# Reading a Helical Binder Against an SRPBCC Family Protein

The target is an SRPBCC family protein from Actinomycetes, and the sequence used here may be one domain of it. Proteins of this family are well known for a fold that encloses a cavity for greasy ligands.

Target sequence: MEQPVSESIRIAVPPEAVYRAVANVGDMGRWSPECTGAQVKDVGAAGLQAGDRFTGRNAVARRPPWSTRCTVTAAEPGRRFTFEVRGVGLPVAEWSYAFAPTADGRSTEVTETWVDQRGPLMWVLSTLVSGVRDRSAHNRRTMRVTLARLKESLESEYEAA

The binder is a small protein of 63 residues. Two of its helices, joined by a short loop, face the target.

Starting design: NDADEERAEIREEILDVLEILLDRGHTEVAKILVRHVAENANEETQSLIAELKRRLRRRGVDV

Every structure and every binding change described here comes from a prediction model's view of its own modelled interface; nothing has been measured.

The site on the target has two characters. One part is basic, with K41, R53, R63 and R69. The other is greasy: V88 and P64 in loops, and L121, V124, L128 and V129 along a helix. In the starting model, the binder's first helix sets acidic E5, E6, E9 and E13 against the basic part, while I10, I14, V17, I20 and L21 cover nonpolar surface. H26 in the loop, and V29 and H36 on the second helix, reach the target's helix. The binder's R24 sits near the target's R63, positive beside positive.

Each trial below changes the best design so far, called the reference. Try to guess each answer before reading on.

## 1. Positions 23 and 33

Should I prioritize D23→N with L33→F when choosing which binders to make? D23, near the end of the first helix, has no steady contact with the target. L33, on the second helix, only grazes the target's L125.

Yes, prioritize the pair; binding is predicted to rise, and both substitutions enter the reference. N23 still touches nothing steadily, but F33 now rests against V88 and L125, and the binder's L21 also gains contact with L125. A larger aromatic side chain probably covers more of this greasy surface, though the pair is not separated here.

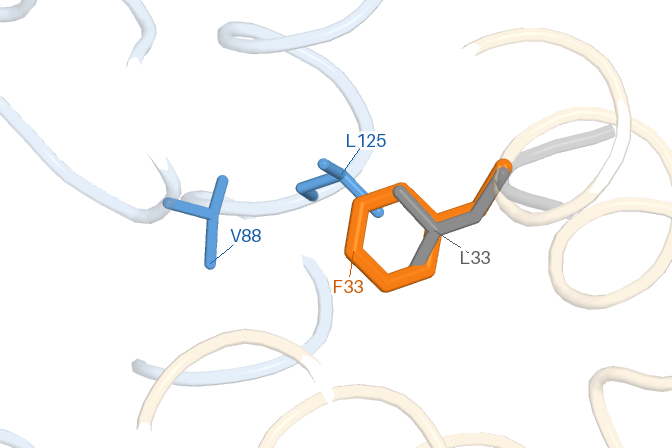
Close-up of L33→F, with the old side chain in gray, the new one in orange and the target's V88 and L125 in blue. Throughout, dashed lines are the polar contacts of just the one model drawn; only those that persist from model to model count as bonds in the text.

## 2. Positions 5 and 6

Is binding to the target preserved, improved or reduced following E5→Y and E6→A? Both glutamates lie early in the first helix. E5 forms a salt bridge with the target's K41, and E6 forms one with R53.

Reduced, according to the prediction, so the reference stays as it is. Neither Y5 nor A6 keeps a steady contact. The backbone of the binder's E9 picks up a hydrogen bond to R69, but I10 loses its contact with V88. The likely reason is charge: two acids that matched two basic residues are gone.

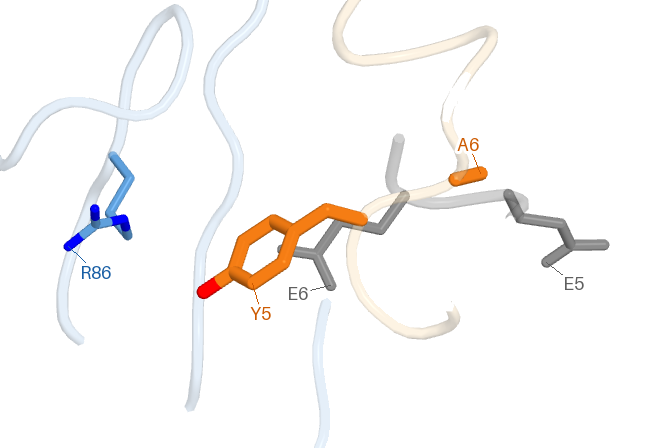
Close-up of E5→Y and E6→A, with the old binder laid onto the new pose and the target's R86 drawn.

## 3. Positions 6 and 33

Could E6→A with F33→L boost the avidity of the binder for the target? E6 pairs with R53. F33 covers V88 and L125, and the second substitution restores the leucine of the starting design.

No, the pair is predicted to weaken binding, and by a large margin. The reference is kept. A6 has only slight contact with R53, L33 has only slight contact with L125, and I10 again loses V88. Losing a charge partner and an aromatic surface together plausibly hurts, but the trial cannot say how the damage divides between them.

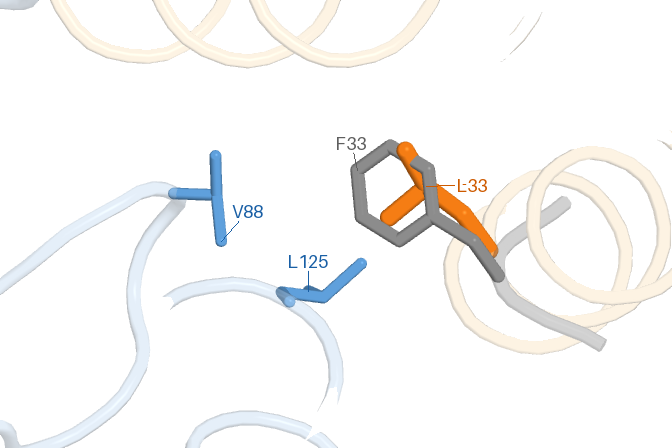
Close-up of F33→L beside the target's V88 and L125.

## 4. Positions 5 and 6 again

Tell me if E5→H with E6→D compromises binding. The reference still has E5 paired with K41 and E6 paired with R53.

Yes, binding is compromised in the prediction, and neither substitution is adopted. The new contacts look respectable: H5 hydrogen-bonds to K41, and D6 forms salt bridges with both R53 and R69 while also lying against R69. I10, however, loses V88. Histidine is usually a weaker partner for a lysine than glutamate is, which may contribute, but the contacts do not fully explain the drop.

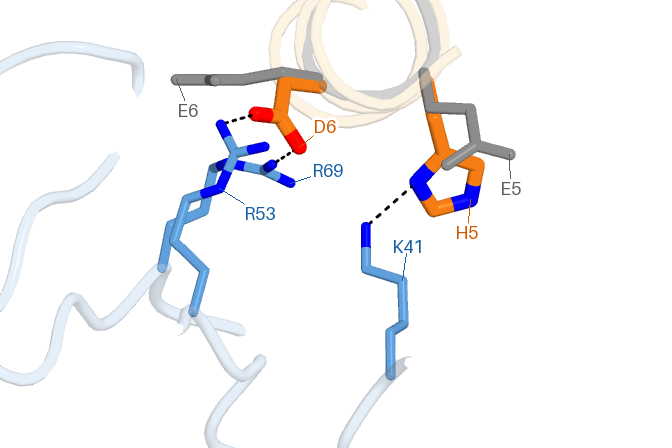
Close-up of E5→H and E6→D with the target's K41, R53 and R69.

## 5. Positions 26 and 29

Explain what H26→F with V29→S does to the binding of the binder. H26, in the loop between the helices, lies against the target's L128. V29, on the second helix, nestles against V124 and L128.

The pair is predicted to impair binding severely, and the reference does not change. F26 keeps its contact with L128, while S29 hardly reaches V124 or L128. A small, polar serine is probably a poor substitute for valine on such a greasy surface. F26 may still share the blame, since the two changes arrive together.

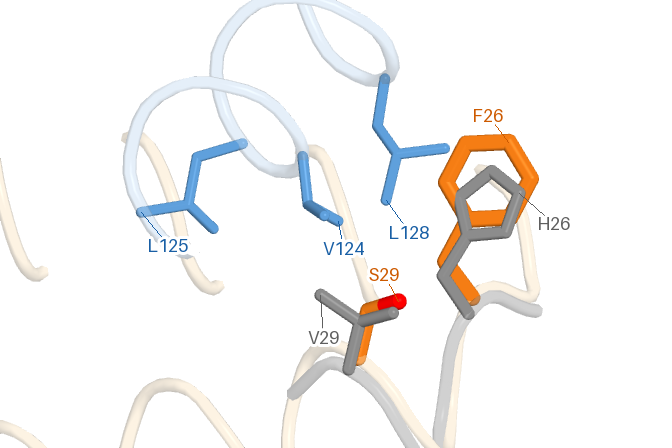
Close-up of H26→F and V29→S with the target's V124, L125 and L128.

## 6. Positions 13, 24 and 33

Should I prioritize E13→A, R24→E and F33→Y when choosing which binders to make? E13, midway along the first helix, lies against R69 and V88, and its side chain hydrogen-bonds to the backbone of V88. R24 lies against R63 despite the like charge and hydrogen-bonds to the backbone of L128. F33 covers V88 and L125.

No, deprioritize the trio; binding is predicted to fall steeply, and the reference carries on unaltered. E24 does gain a salt bridge with R63, and E9 gains a hydrogen bond to T55. Against that, A13 has only a trace of contact with V88, Y33 keeps L125 but not V88, E9 no longer lies against R69, and I10 loses V88. Alanine's side chain offers neither charge nor hydrogen-bonding ability at position 13, a plausible part of the loss, though no single change can be blamed.

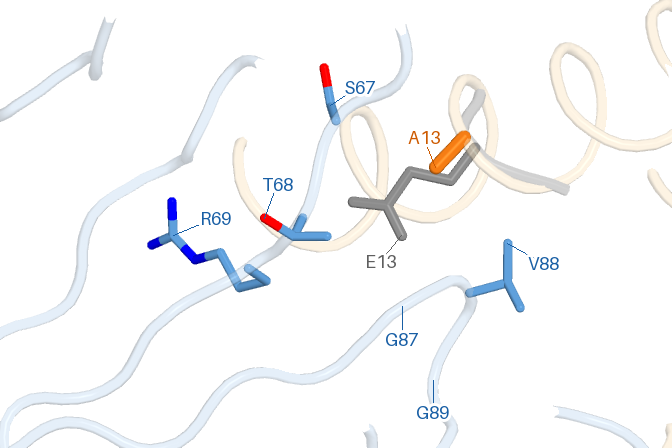
Close-up of E13→A among the target's R69, V88 and neighboring residues.

## 7. Positions 5, 14 and 20

Is binding to the target preserved, improved or reduced following E5→Y, I14→A and I20→H? All three sit on the first helix. E5 pairs with K41, I14 covers V88, and I20 fits against P64 and V129.

Reduced, and heavily, in the model's estimate; the reference stands. Y5 lies against K41 without a salt bridge, A14 has little left of V88, and H20 holds V129 but not P64. I10 loses V88 too. The trio replaces nonpolar bulk with a smaller side chain and a more polar one, which probably suits this greasy surface less well. The separate contributions remain unknown.

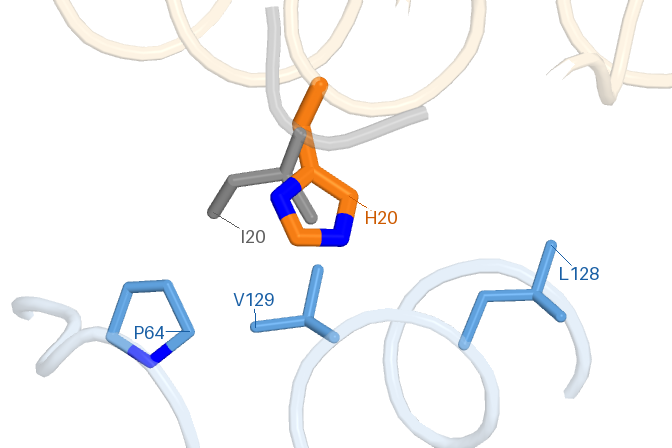
Close-up of I20→H with the target's P64, L128 and V129.

## 8. Position 6 alone

Could E6→L boost the avidity of the binder for the target? This trial isolates position 6, where the glutamate forms its salt bridge with R53.

No, binding is predicted to weaken, so E6 remains in the reference. L6 has only marginal contact with R53. Elsewhere, I10 loses V88 and I20 loses P64. Leucine carries no charge to pair with an arginine, the simplest reading of the predicted loss.

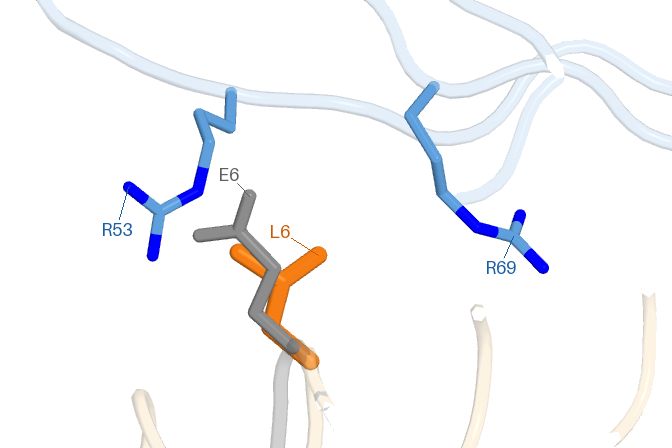
Close-up of E6→L with the target's R53 and R69.

## 9. Position 16

Tell me if D16→H compromises binding. D16 is on the first helix and makes no steady contact with the target.

It doesn't; it is predicted to strengthen binding, and H16 joins the reference. The new side chain hydrogen-bonds to the backbone of P65. Because this is the only substitution, the predicted gain belongs to it. The likely reason is a polar contact where there was none before.

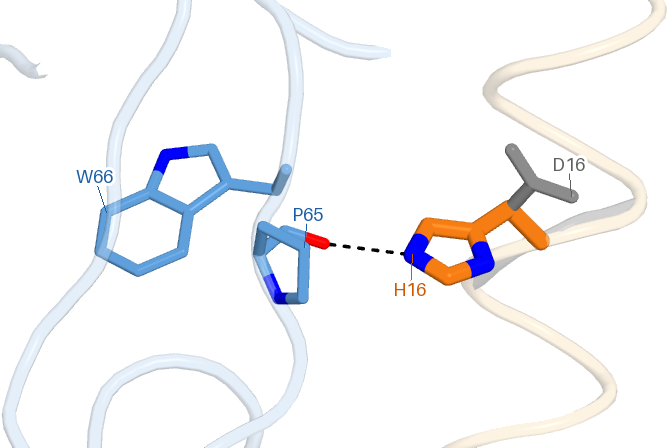
Close-up of D16→H with the target's P65 and W66.

## 10. Positions 21 and 26

Explain what L21→A with H26→F does to the binding of the binder. L21, late in the first helix, covers L125 and L128. H26, in the loop, also lies against L128.

Together they are predicted to impair binding badly, and the reference keeps both original residues. A21 has only faint contact with L128, F26 still lies against L128, and the binder's V17 loses V129. Alanine is too small to cover what leucine covered, a likely cause. Even so, the trial does not clear F26.

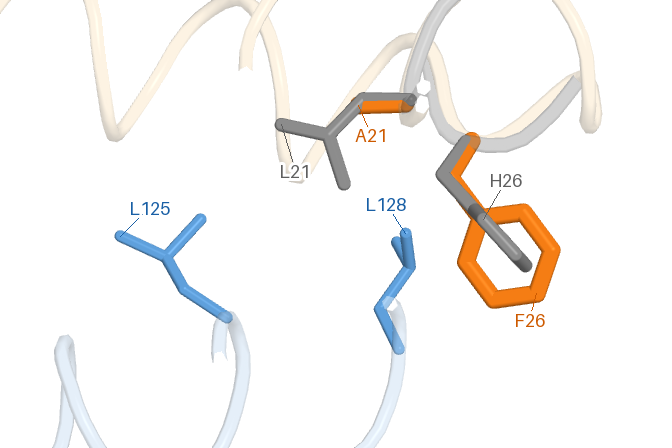
Close-up of L21→A and H26→F with the target's L125 and L128.

## 11. Position 24 alone

Should I prioritize R24→G when choosing which binders to make? R24, near the end of the first helix, lies against R63 even though both are positively charged.

No particular reason; binding is predicted to be about unchanged, and the reference keeps R24. G24 has no steady contact with the target. Losing the arginine's contact and relieving the like charges may roughly cancel.

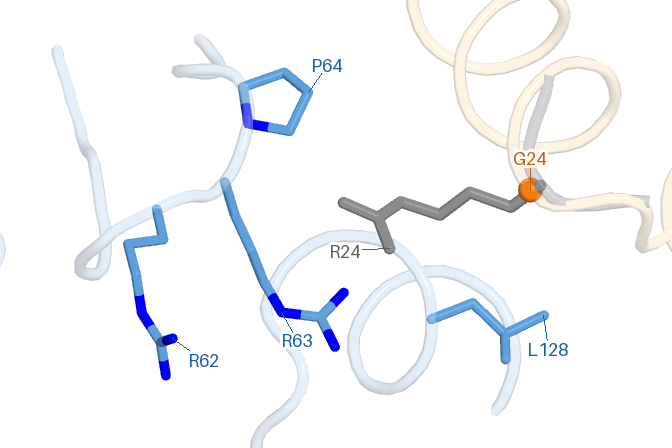
Close-up of R24→G with the target's R62, R63, P64 and L128.

## 12. Positions 24 and 33

Is binding to the target preserved, improved or reduced following R24→G and F33→L? R24 is the arginine beside R63, and F33 covers V88 and L125.

Preserved, more or less, in the prediction, and the reference is not replaced. G24 touches nothing steadily, L33 only skims L125, and I10 gives up its contact with R69. The lost contacts would suggest a decline, so they do not explain this result. It also tempers the case for F33, whose advantage over leucine seems to depend on what else changes.

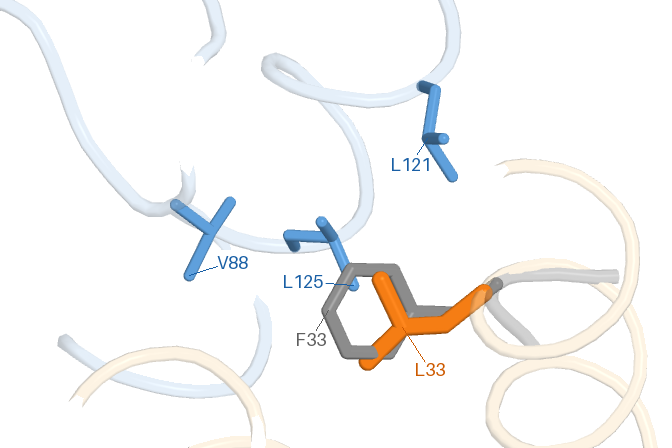
Close-up of F33→L with the target's V88, L121 and L125.

## 13. Positions 13, 24 and 33 again

Could E13→Y, R24→S and F33→Y boost the avidity of the binder for the target? In the reference, E13 has a salt bridge with R69, lies against R69 and V88, and hydrogen-bonds to the backbone of V88. R24 sits against R63, and F33 covers V88 and L125.

No, the trio is predicted to weaken binding greatly, and the reference is retained. The model does not settle on a trustworthy placement for this variant, so its new contacts cannot be read. Tyrosine is bulkier than glutamate and lacks its negative charge, which may matter beside R69, but the three changes are not separated.

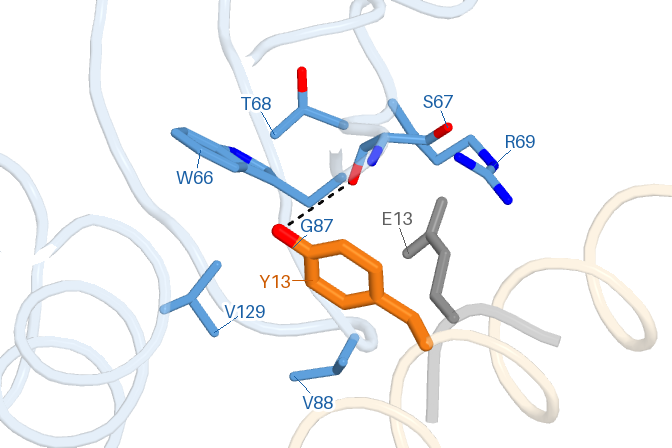
Close-up of E13→Y with the target's R69, V88 and surrounding residues.

## 14. Position 24 with an aromatic

Tell me if R24→Y compromises binding. The arginine being replaced lies against R63, with like charges close together.

No, binding is predicted to stay about where it was, and the reference keeps its arginine. Y24 lies against both R63 and P64, while I10 loses R69. The contact gained and the contact lost may offset each other.

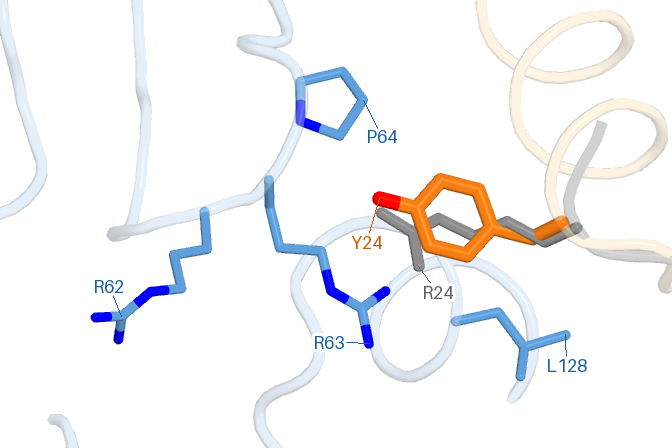
Close-up of R24→Y with the target's R62, R63, P64 and L128.

## 15. Positions 1, 6 and 14

Explain what N1→S, E6→I and I14→S do to the binding of the binder. N1, in the leading loop, has no steady contact. E6 pairs with R53, and I14 covers V88.

They leave predicted binding about unchanged, and none is carried forward. S1 remains without contact, I6 lies against R53, and S14 hardly meets V88. Meanwhile the binder's D2 forms a salt bridge with R53, and I10 gains contact with G89. D2 may supply the negative charge that position 6 no longer provides, which would square with the poorer forecast for leucine there.

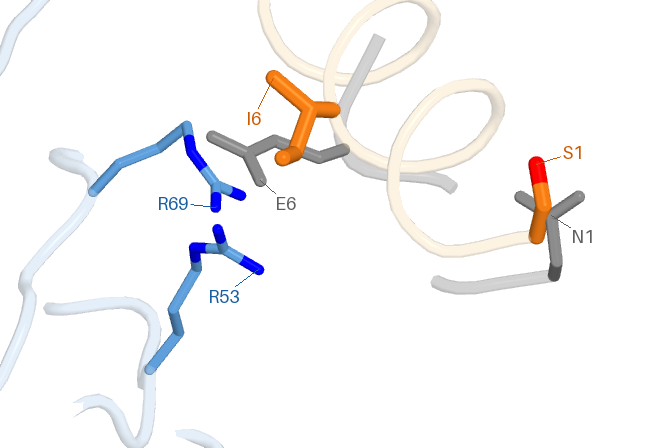
Close-up of N1→S and E6→I with the target's R53 and R69.

## 16. Positions 11, 24 and 63

Should I prioritize R11→A, R24→Q and V63→L when choosing which binders to make? R11, on the first helix, and V63, at the chain's end, have no steady contact with the target. R24 lies against the like-charged R63.

Yes, prioritize the trio; binding is predicted to rise, and all three substitutions enter the reference. A11 and L63 still touch nothing steadily, while the side chain of Q24 hydrogen-bonds to the backbone of L128. Removing the positive charge alone brought no gain with glycine or tyrosine, so that hydrogen bond may be what helps. The other two changes cannot be excluded.

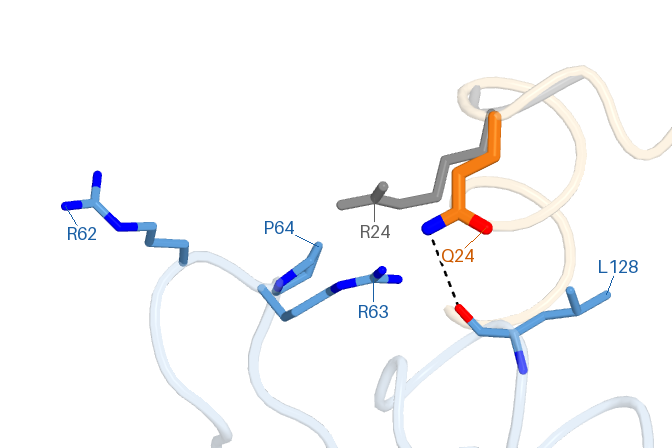
Close-up of R24→Q with the target's R62, R63, P64 and L128.

## 17. Positions 13, 21 and 33

Is binding to the target preserved, improved or reduced following E13→M, L21→F and F33→N? E13 lies against R69 and V88 and hydrogen-bonds to the backbone of V88. L21 covers L125 and L128, and F33 covers V88 and L125.

Reduced, by a wide margin, in the prediction; the reference holds. No reliable placement emerges, so the new contacts are unknown. Methionine lacks glutamate's charge, and asparagine is a polar replacement on a greasy surface. Either could contribute, as could the larger side chain at position 21.

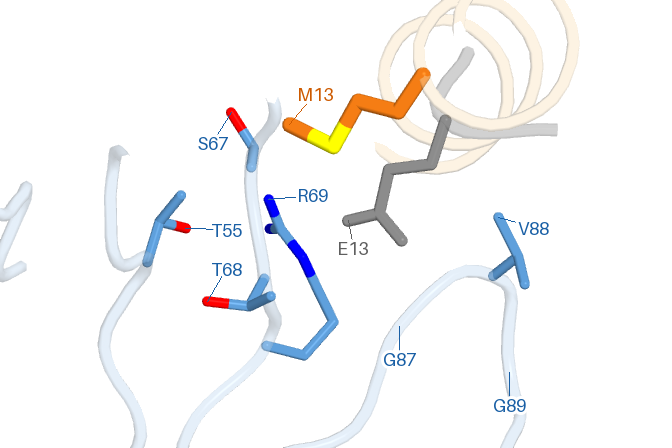
Close-up of E13→M, with the variant laid onto the earlier design's pose, near the target's R69 and V88.

## 18. Positions 13 and 24

Could E13→W with Q24→R boost the avidity of the binder for the target? E13 still lies against R69 and V88 and hydrogen-bonds to the backbone of V88. Q24 hydrogen-bonds to the backbone of L128, and its substitution brings back the earlier arginine.

No, the pair is predicted to weaken binding sharply, and the reference is unaffected. Again the model offers no dependable placement. Since arginine served earlier references at position 24, the bulky, uncharged tryptophan is the more suspect change, though this trial does not test it alone.

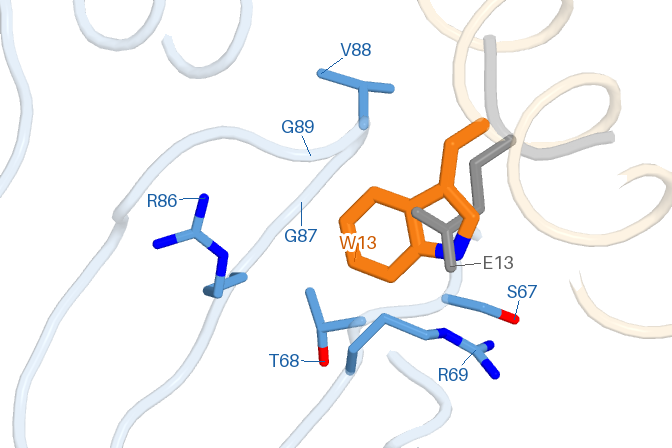
Close-up of E13→W, with the variant laid onto the earlier design's pose, near the target's R69 and V88.

## 19. Positions 13, 14 and 20

Tell me if E13→Y, I14→V and I20→T compromise binding. E13 makes its usual contacts with R69 and V88, I14 covers V88, and I20 fits against P64 and V129.

Yes, binding is strongly compromised in the prediction, and the reference remains. The placement is too uncertain to give new contacts. Tyrosine removes a negative charge and threonine is more polar than isoleucine, so both may weaken the match, but their shares cannot be separated.

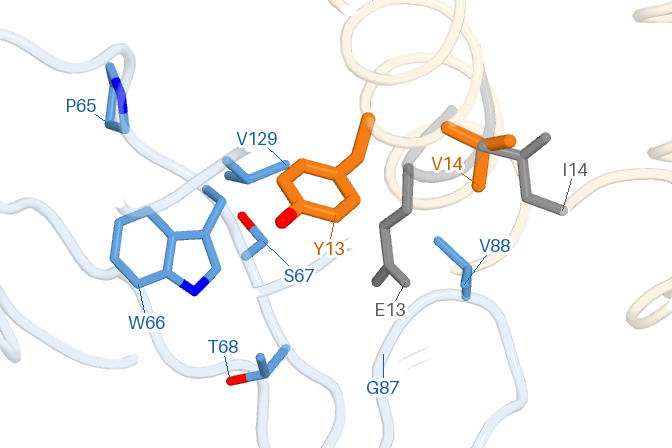
Close-up of E13→Y and I14→V with the target's V88, V129 and nearby residues.

## The best design and what this target wants

The overall best is the design formed in trial 16. It differs from the start by R11→A, D16→H, D23→N, R24→Q, L33→F and V63→L.

Final design: NDADEERAEIAEEILHVLEILLNQGHTEVAKIFVRHVAENANEETQSLIAELKRRLRRRGVDL

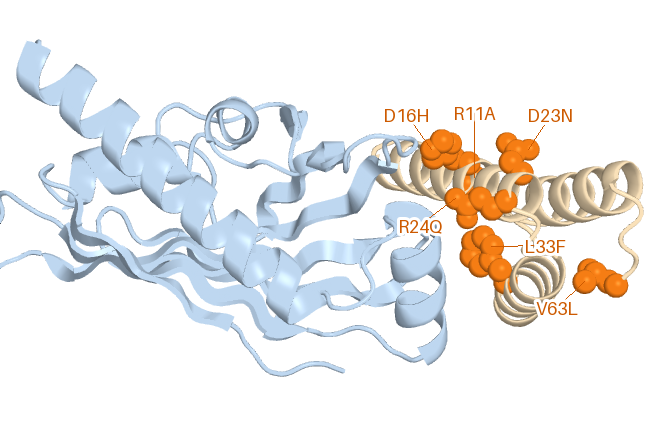
The whole final complex, with the target in pale blue, the binder in pale orange and the side chains that differ from the start as orange spheres.

It is predicted to bind far better than the starting design, through a confidently modelled interface.

The predictions favor acidic side chains facing the target's basic patch. E5 meets K41, E6 meets R53, and E9 meets R69. Position 6 has the clearest evidence, because leucine alone is predicted to weaken binding there; isoleucine is tolerated only in a variant where D2 also reaches R53. Position 5 changed only in company, so its own weight is less certain. E13 deserves particular caution: every variant that replaces it is predicted to do far worse, yet always with other changes alongside.

The greasy surface calls for nonpolar side chains of sufficient size. I10, V17, I20, L21, V29 and F33 cover it in the final model. Polar or shortened replacements at 20, 21 and 29 appear only in variants with large predicted losses, never alone. I14 may be more forgiving, since serine is tolerated in one combination. F33 is favored but not proven essential, as leucine costs little in one pairing. H26 is best left alone until phenylalanine is tried there by itself.

Polar side chains that reach the target's backbone also look useful. H16, which meets P65, is the clearest single gain. Q24, which meets L128, belongs to a favorable trio, while glycine and tyrosine at that position are merely neutral.

What the predictions advise against, then, is an uncharged replacement at position 13, loss of the acid at position 6 without another to replace it, and small or polar side chains where the binder meets the target's leucines and valines.